Student: The site on bacterial S-adenosylmethionine decarboxylase proenzyme is mostly beta sheet, with greasy side chains lying among histidines and acids. How does a binder cover the hydrophobic parts without stranding the polar groups?

The target sequence is MNQRPLTSHHLSGIVPLQESIKKMGAAELTCLLKEAVKQSGLDVMADVAVDFAPHGASAVVVLKESHAAVHIWPEHESATIDIHVCDYMSDNLSKARLLAQALSQSLSGHSRQEHCRWNELTMQ

The starting minibinder, of 88 residues, is GSDRASATVKSPSAAEQIIRMLLSTIFMASMNDEDALEAFREAKTPGDFLKLVERLEKRVASQGSSRRAEILKRELAILRALIEAMES

A model of the two together, with the target as the first chain:
């Protein structure tokens, strides 16, 4: 009796790194990601972060039927970002776009339209 | 060696939630492997998830060097760390 397909949105980005971010470890990256999520009107339900040797860190947060991940690649002077949200009864695409902008700003010092590469994909 | 990943999660159930979300994203993105997808649907234990991660690692290793392969390798390392946390 499901009359309505569930829409999902995937925003993927590659952003350059500010110098202050290049050496960020897992704990600091988690805080950065969770703050950006809260500012975008999304709620964190769970998180994990990992330090990689010799350098780099990743953080993932679980949202309600959604998640976001940030990977720091100092050797490429960039971060990769993946945001996946579902749009059932609310406008989660708008919130995902706010998150993409917040992460672009905090990681690179630029808006998502400047020096950042972003793709959006919508699926049913 | 000196190259290792370590994960911090609040609980084994949080680890499982994250494992399922990451695997779902990997399969949605491009993994056209019907046997692996069936194994994912039936996975329940840390051992089940580990077998699946090992299968995916072999597929990534058979690919050449690429940016996408690097990202997948990191995500699979995160999954291994989470599976270990799920067992605790």
């Amino acid at each position: 009796m499901n009359q309505r397909p569930l829409t999902s949105h995937h925003l993927s980005g590659i952003v350059p790194l500010q110098e202050s971010i290049k050496k960020m470890g897992a704990a600091e990256l988690t805080c950065l990601l969770k703050e950006a999520v809260k500012q975008s009107g999304l709620d964190v339900m769970a998180d994990v972060a990992v330090d990689f040797a010799p350098h780099g860190a990743s953080a993932v947060v679980v949202l309600k039927e959604s998640h976001a991940a940030v990977h720091i690649w100092p050797e490429h002077e960039s971060a990769t970002i993946d945001i996946h949200v579902c749009d059932y009864m609310s406008d989660n695409l708008s919130k995902a776009r706010l998150l993409a902008q917040a992460l672009s700003q905090s990681l690179s010092g630029h808006s998502r339209q400047e020096h950042c590469r972003w793709n959006e994909l919508t699926m049913q | 060696g000196s190259d290792r990943a370590s994960a911090t999660v609040k609980s084994p159930s949080a680890a499982e939630q994250i494992i399922r979300m990451l695997l779902s994203t990997i399969f949605m993105a491009s993994m056209n492997d019907e046997d692996a997808l069936e194994a994912f649907r039936e996975a329940k234990t840390p051992g089940d998830f580990l077998k699946l991660v090992e299968r995916l690692e072999k597929r990534v290793a058979s690919q050449g060097s690429s940016r996408r392969a690097e990202i997948l390798k990191r995500e699979l390392a995160i999954l291994r760390a989470l599976i270990e946390a799920m067992e605790s």

Tutor: We can compare each mutant with the parent sequence, meaning the best design so far. All structures and binding changes here are computed, not measured. Residues belong to the binder unless I call them the target's.

Student: Do M28S and I78H tighten or loosen the complex?

Tutor: They greatly loosen the modelled complex, leaving no reliable pose. In the parent, I78 on helix 4 rests against target V50 and F52, while M28 on helix 1 only grazes the target. A polar histidine may suit that greasy patch poorly, but the two effects cannot be separated.

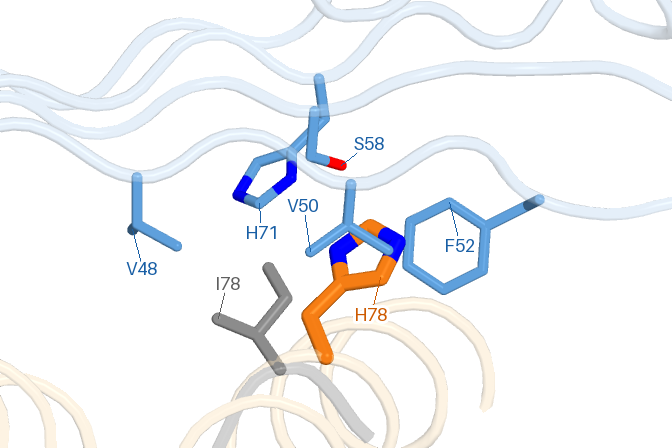
I78H on the parent's pose near target V48, V50 and F52, with the old side chain gray, the new one orange and target residues blue. Each close-up shows one of several predicted models, with close polar atoms joined by dashes; a bond that most other predictions lack is treated as absent in the text.

Student: Should L82Y bind worse than the parent sequence?

Tutor: Yes, it is predicted to bind worse. L82 on helix 4 leans on target V48, and the mutant has no dependable placement. Tyrosine may be too bulky or polar there.

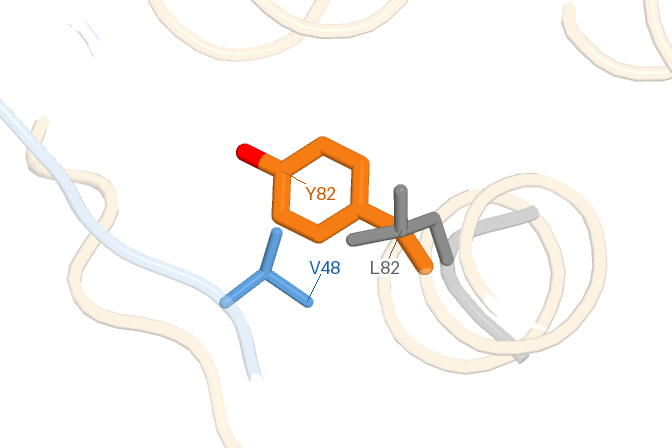
L82Y beside target V48.

Student: Is E70Q with L82I a gain or a loss?

Tutor: A predicted loss. I82 still meets target V48, but Q70 gives up the glutamate's packing on target W73 and its hydrogen bond to target H76. The neutral amide may be a poorer partner for that histidine, though either substitution could be responsible.

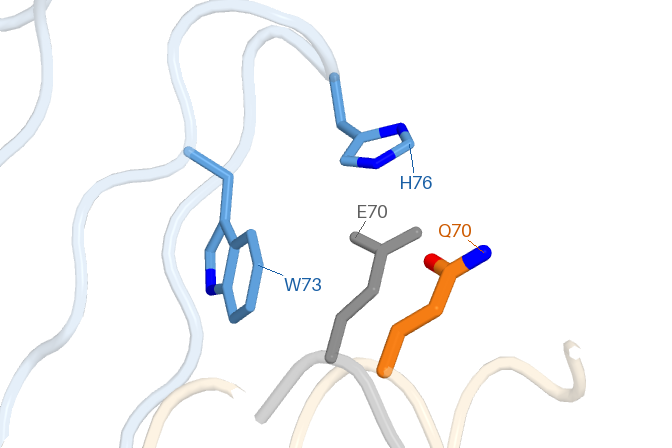
E70Q beside target W73 and H76.

Student: Do A5V and I18M give the target a stronger partner?

Tutor: No, an equivalent one in the model, so neither is kept. Position 5 on strand 1 moves from target F52 to V50. On helix 1, M18 retains contact with target A46, V48 and V62, though not D47, so one greasy side chain seems to stand in for another.

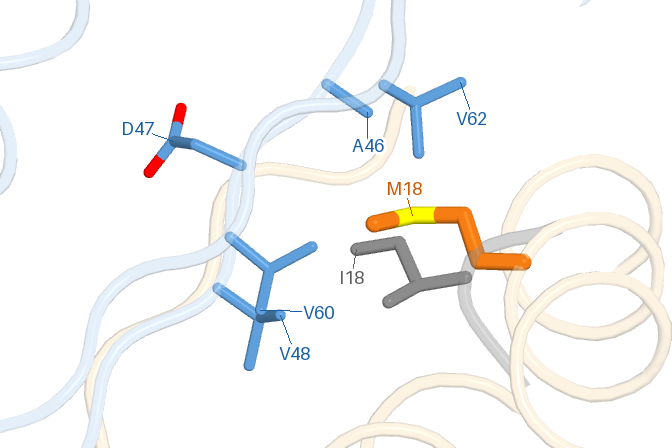
I18M among target A46, D47, V48 and V62.

Student: What do L22A and A77L do to the complex?

Tutor: They loosen it in the model. L77 sits more fully against target F52, but A22 loses the leucine's faint touch on target V60. A5 also leaves target F52, and V9 and I18 leave target V48. New contacts from D3 and R4 apparently do not compensate.

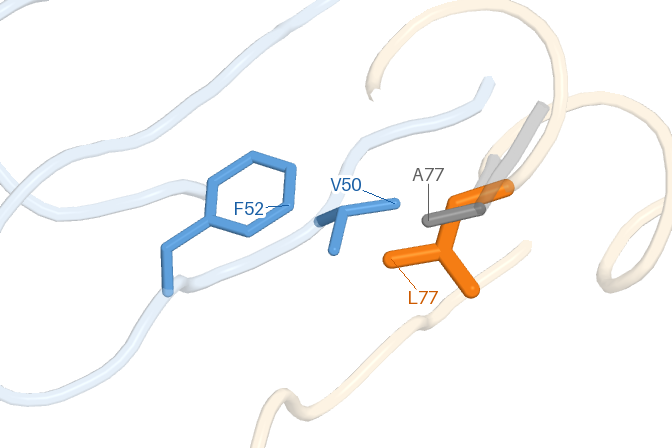
A77L beside target V50 and F52.

Student: Should A5W with R67Y bind worse than the parent?

Tutor: Yes, weaker binding is expected. W5 shifts from target F52 to V50. Y67 preserves the arginine's contacts with target H76 and S78 and adds target T80. However, E70 loses its hydrogen bond to target H76, and R74 its packing on target H71, so the added bulk may disturb neighbours.

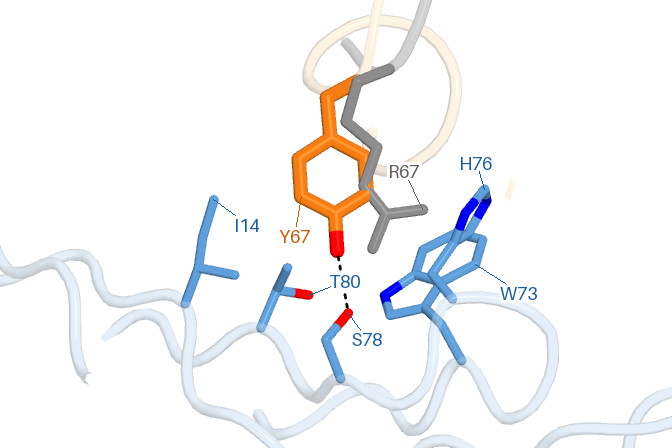
R67Y near target W73, H76, S78 and T80.

Student: Are A77E and L82S a gain or a loss?

Tutor: A large predicted loss, with no trustworthy pose. The pair would put a charge beside target F52 and remove the leucine covering target V48. Either could plausibly spoil hydrophobic packing.

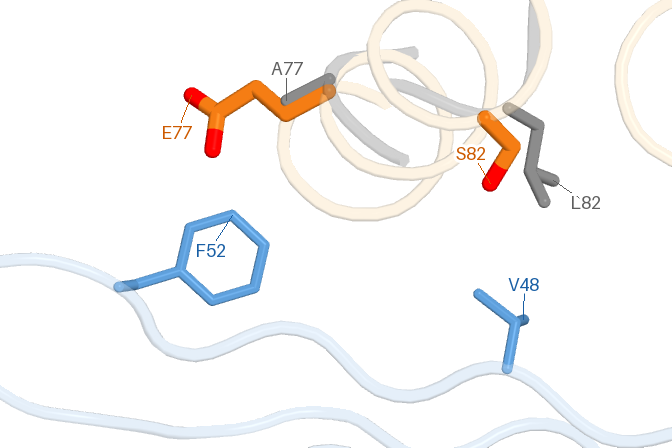
L82S and A77E on the parent's pose, with target V48 and F52.

Student: Does Q17A make a stronger partner?

Tutor: No, the prediction is about level, and the parent stays. Q17 on helix 1 only brushes target A46, so alanine seems to have little to lose.

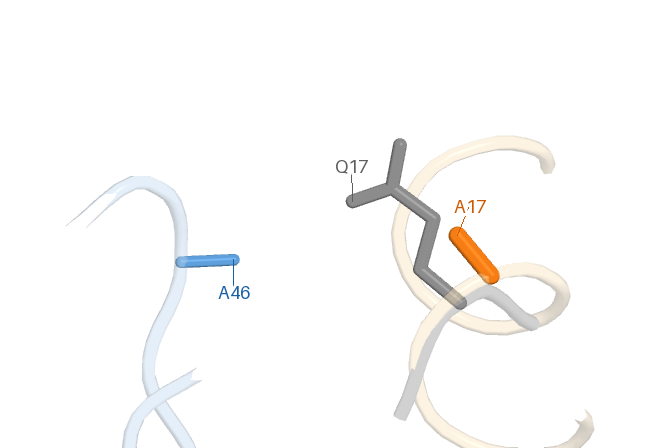
Q17A beside target A46.

Student: Does R74L tighten or loosen the complex?

Tutor: It loosens the modelled complex severely, and no clear pose emerges. R74 on helix 4 lies against target F52, H71 and W73, and hydrogen-bonds to target S58 and the backbone of target A57 and I72. Leucine has neither that reach nor side-chain donors, which probably explains the loss.

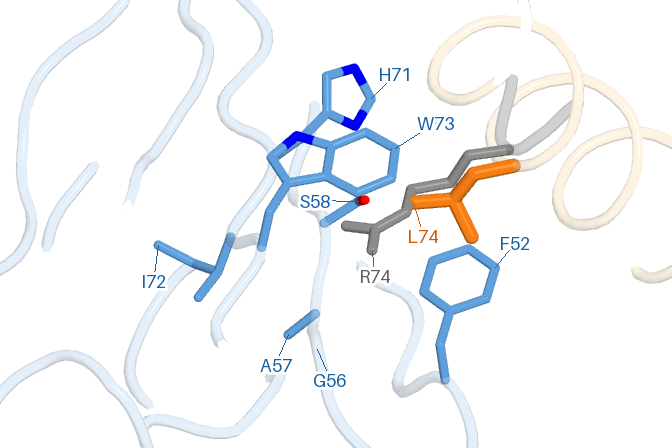
R74L on the parent's pose, among target F52, A57, S58, H71, I72 and W73.

Student: Should R4A bind worse?

Tutor: No, it is expected to bind about the same, and it is not kept. R4 only skims target D51, F52 and A53. Losing those touches, along with A5's contact with target F52, appears to cost little.

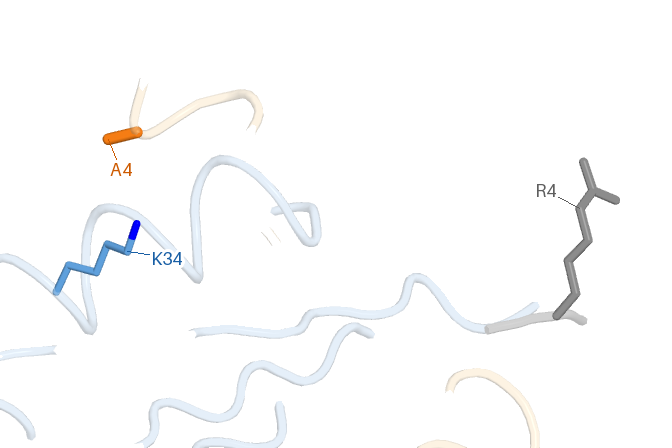
R4A with target K34, the parent laid onto the mutant's pose.

Student: Is L22M with L82F a gain or a loss?

Tutor: A computed loss. M22 settles against target V60, F82 still covers target V48, and strand 1 gains backbone hydrogen bonds. Against that, V9 and I18 leave target V48, and A5 leaves target F52. These mixed changes do not clearly explain the result.

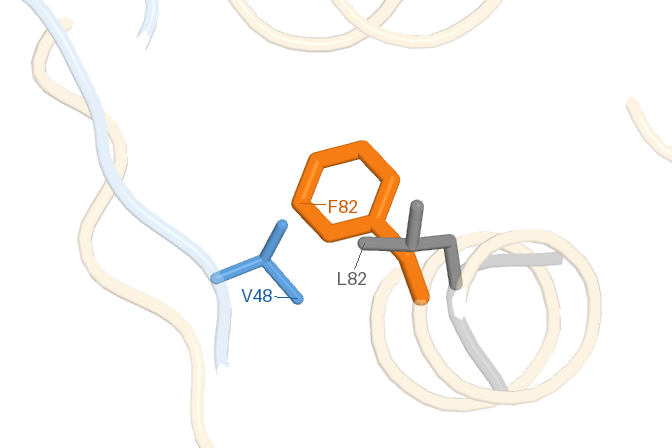
L82F beside target V48.

Student: Do S6Y and M21H give the target a stronger partner?

Tutor: Yes, a far stronger one in the model, and this becomes the parent sequence. Where serine hardly engaged, Y6 reaches target A26, hydrogen-bonds to target D51 and pairs backbones with target A49. H21 trades methionine's contact with target S66 for packing and a hydrogen bond on target H84. The pose shifts, R4 pairs backbones with target D51, and D3 meets target F52 and A53. Strand pairing may help, but it also appears in weaker mutants, and neither substitution can be credited alone.

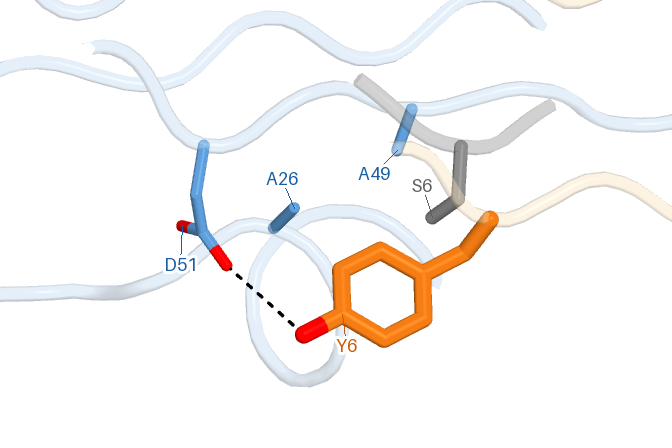
S6Y with target A26, A49 and D51, the earlier binder laid onto the mutant's pose.

Student: Does T8N tighten or loosen that complex?

Tutor: It greatly tightens the modelled complex and is carried forward. Position 8 keeps the same backbone hydrogen bond to target D47. Elsewhere, H21 gains contact with target S66 and H67, hydrogen-bonding to the latter, while K10 and S11 lose backbone bonds to target M45. The binder may seat itself differently, but the local contacts do not explain so large a gain.

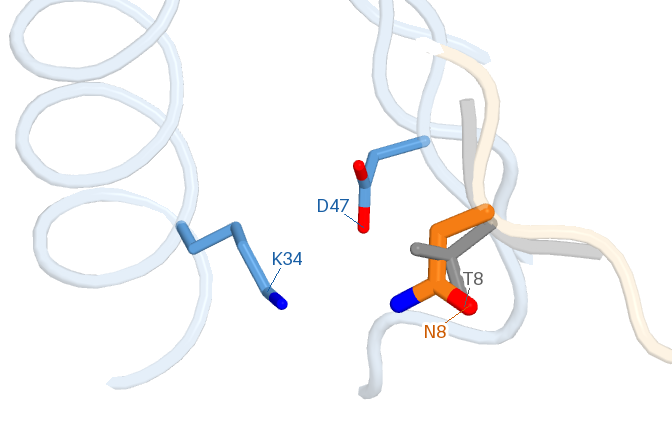
T8N near target K34 and D47.

Student: Should K10P with A29H bind worse than this parent?

Tutor: No, it is predicted to bind better, and both are kept. Neither old residue has a lasting target contact. Now P10 in the loop grazes target M45 and A46, and H29 on helix 1 rests on target H84. A stiffer loop, the added ring contact or both could help.

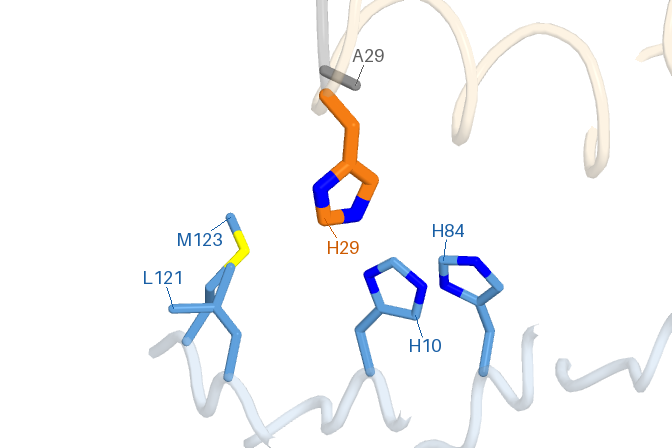
A29H near target H10, H84, L121 and M123.

Student: Is A5V with I71E a gain or a loss?

Tutor: A large loss in the prediction. Position 5 remains marginal. E71 keeps the isoleucine's contact with target T80 and adds a hydrogen bond, but brings a negative charge close to target D82. Repulsion is a reasonable suspect, since A5V also occurs in an earlier mutant with little effect, though I71E is not isolated.

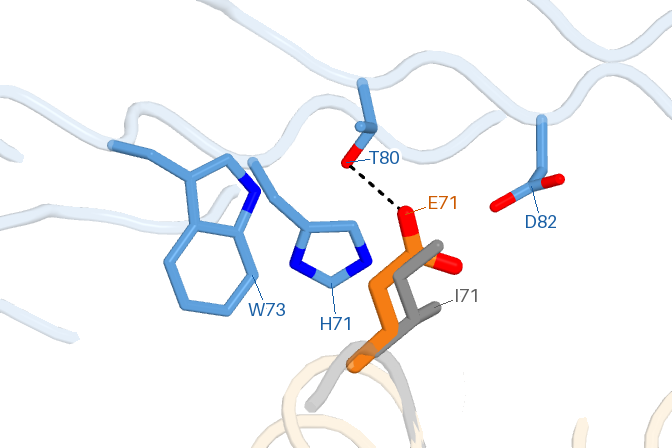
I71E among target H71, W73, T80 and D82.

Student: Do H29Q and L82Q make a stronger partner?

Tutor: No, a much weaker one in the model, without a reliable pose. Amides replace both the ring against target H84 and the leucine against target V48. Every mutant that replaces L82 has fallen behind, which suggests that its shape and greasiness matter.

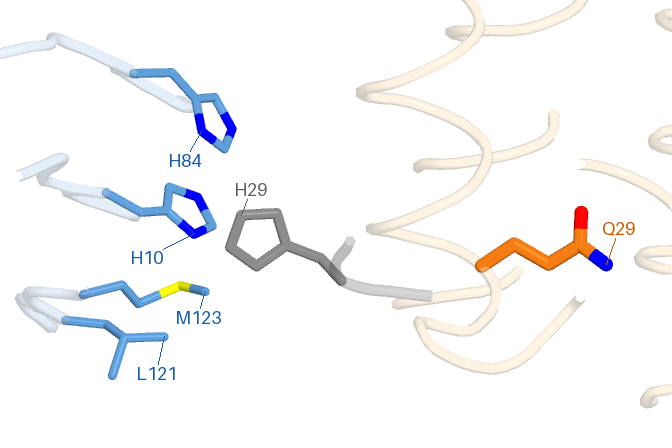
H29Q on the parent's pose, near target H10, H84, L121 and M123.

Student: Which way do E70L and R74Y move the complex?

Tutor: Toward much looser predicted binding. L70 loses hold of target W73 and H76. Y74 touches the first and hydrogen-bonds to the second, but lacks the arginine's bonds to target A57, S58 and I72. An aromatic ring seems a poor replacement for that network, though both substitutions may contribute.

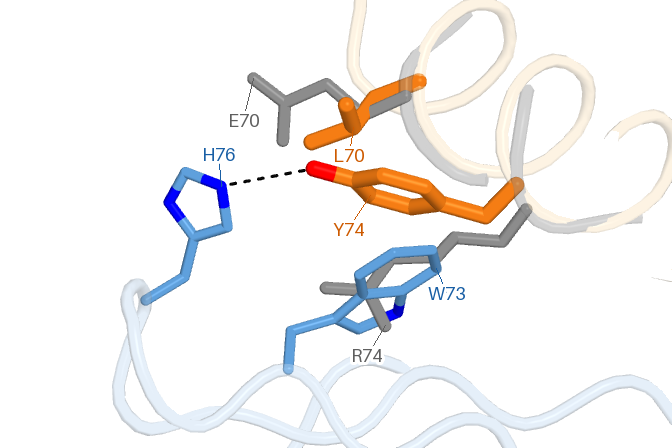
R74Y and E70L with target W73 and H76, the parent laid onto the mutant's pose.

Student: Should A5L with H21E bind worse?

Tutor: Yes, the model puts it below the parent. L5 gains target V48, and E21 keeps target S66 and H67 while adding a hydrogen bond to target H84. Yet A7 leaves target V48, and L22 and T25 leave target H67. The lost packing may outweigh the new contacts.

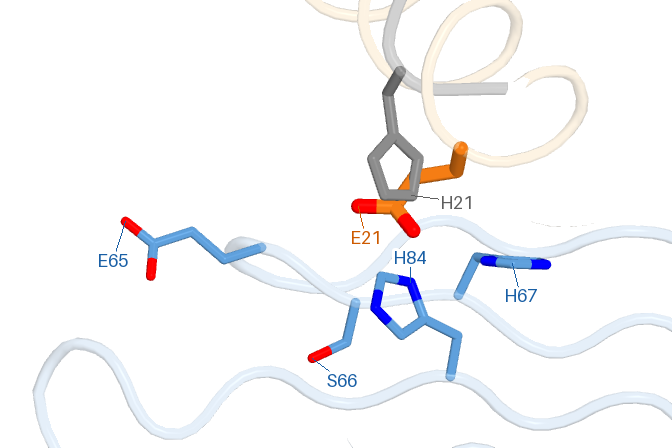
H21E among target E65, S66, H67 and H84.

Student: Is P10R with R74K a gain or a loss?

Tutor: A large computed loss. R10 loses proline's light touch on the target. K74 retains the charge, the packing and the bond to the backbone of target I72, but not the bonds to target A57 and S58. Lysine's single amine probably cannot span the partners that arginine's guanidinium reaches, although losing proline may also matter.

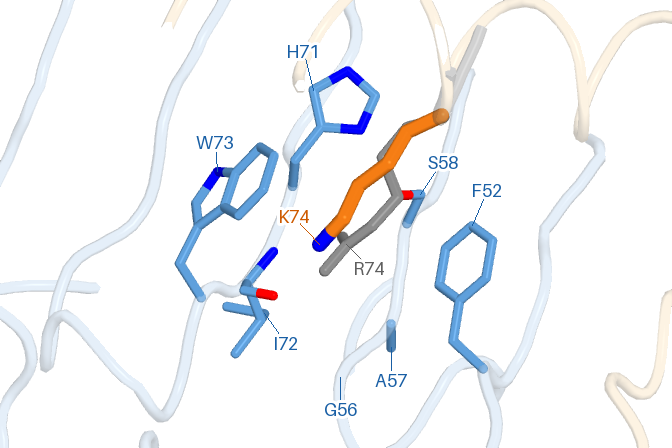
R74K among target F52, A57, S58, H71, I72 and W73.

Student: Which design is best overall?

Tutor: The one carrying S6Y, T8N, K10P, M21H and A29H. It is predicted to bind far better than the start, with a confidently modelled interface.

Its sequence is GSDRAYANVPSPSAAEQIIRHLLSTIFMHSMNDEDALEAFREAKTPGDFLKLVERLEKRVASQGSSRRAEILKRELAILRALIEAMES

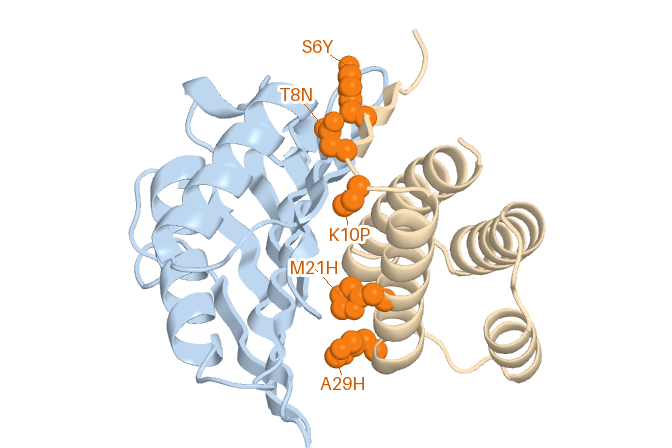
The final complex, with the target pale blue, the binder pale orange and side chains that differ from the start as orange spheres.

Student: What does this target want from a binder?

Tutor: The predictions favor a strand that pairs backbones with target D47, A49 and D51, carrying tyrosine at 6 and asparagine at 8, followed by proline at 10. On helix 1, they favor histidines at 21 and 29, facing target H67 and H84. Of these substitutions, only T8N has support on its own.

On helix 4, they favor arginine at 74, which both packs among the target's rings and satisfies its polar groups. They also favor keeping glutamate at 70 by target H76, isoleucine at 71 on target T80, and aliphatic I78 and L82 on the hydrophobic patch around target V48. Positions 4 and 17 tolerate alanine.

They argue against replacing R74, even with lysine, against an acid at 71 near target D82, and against polar residues at 78 or polar and aromatic ones at 82, although much of that evidence comes from paired substitutions.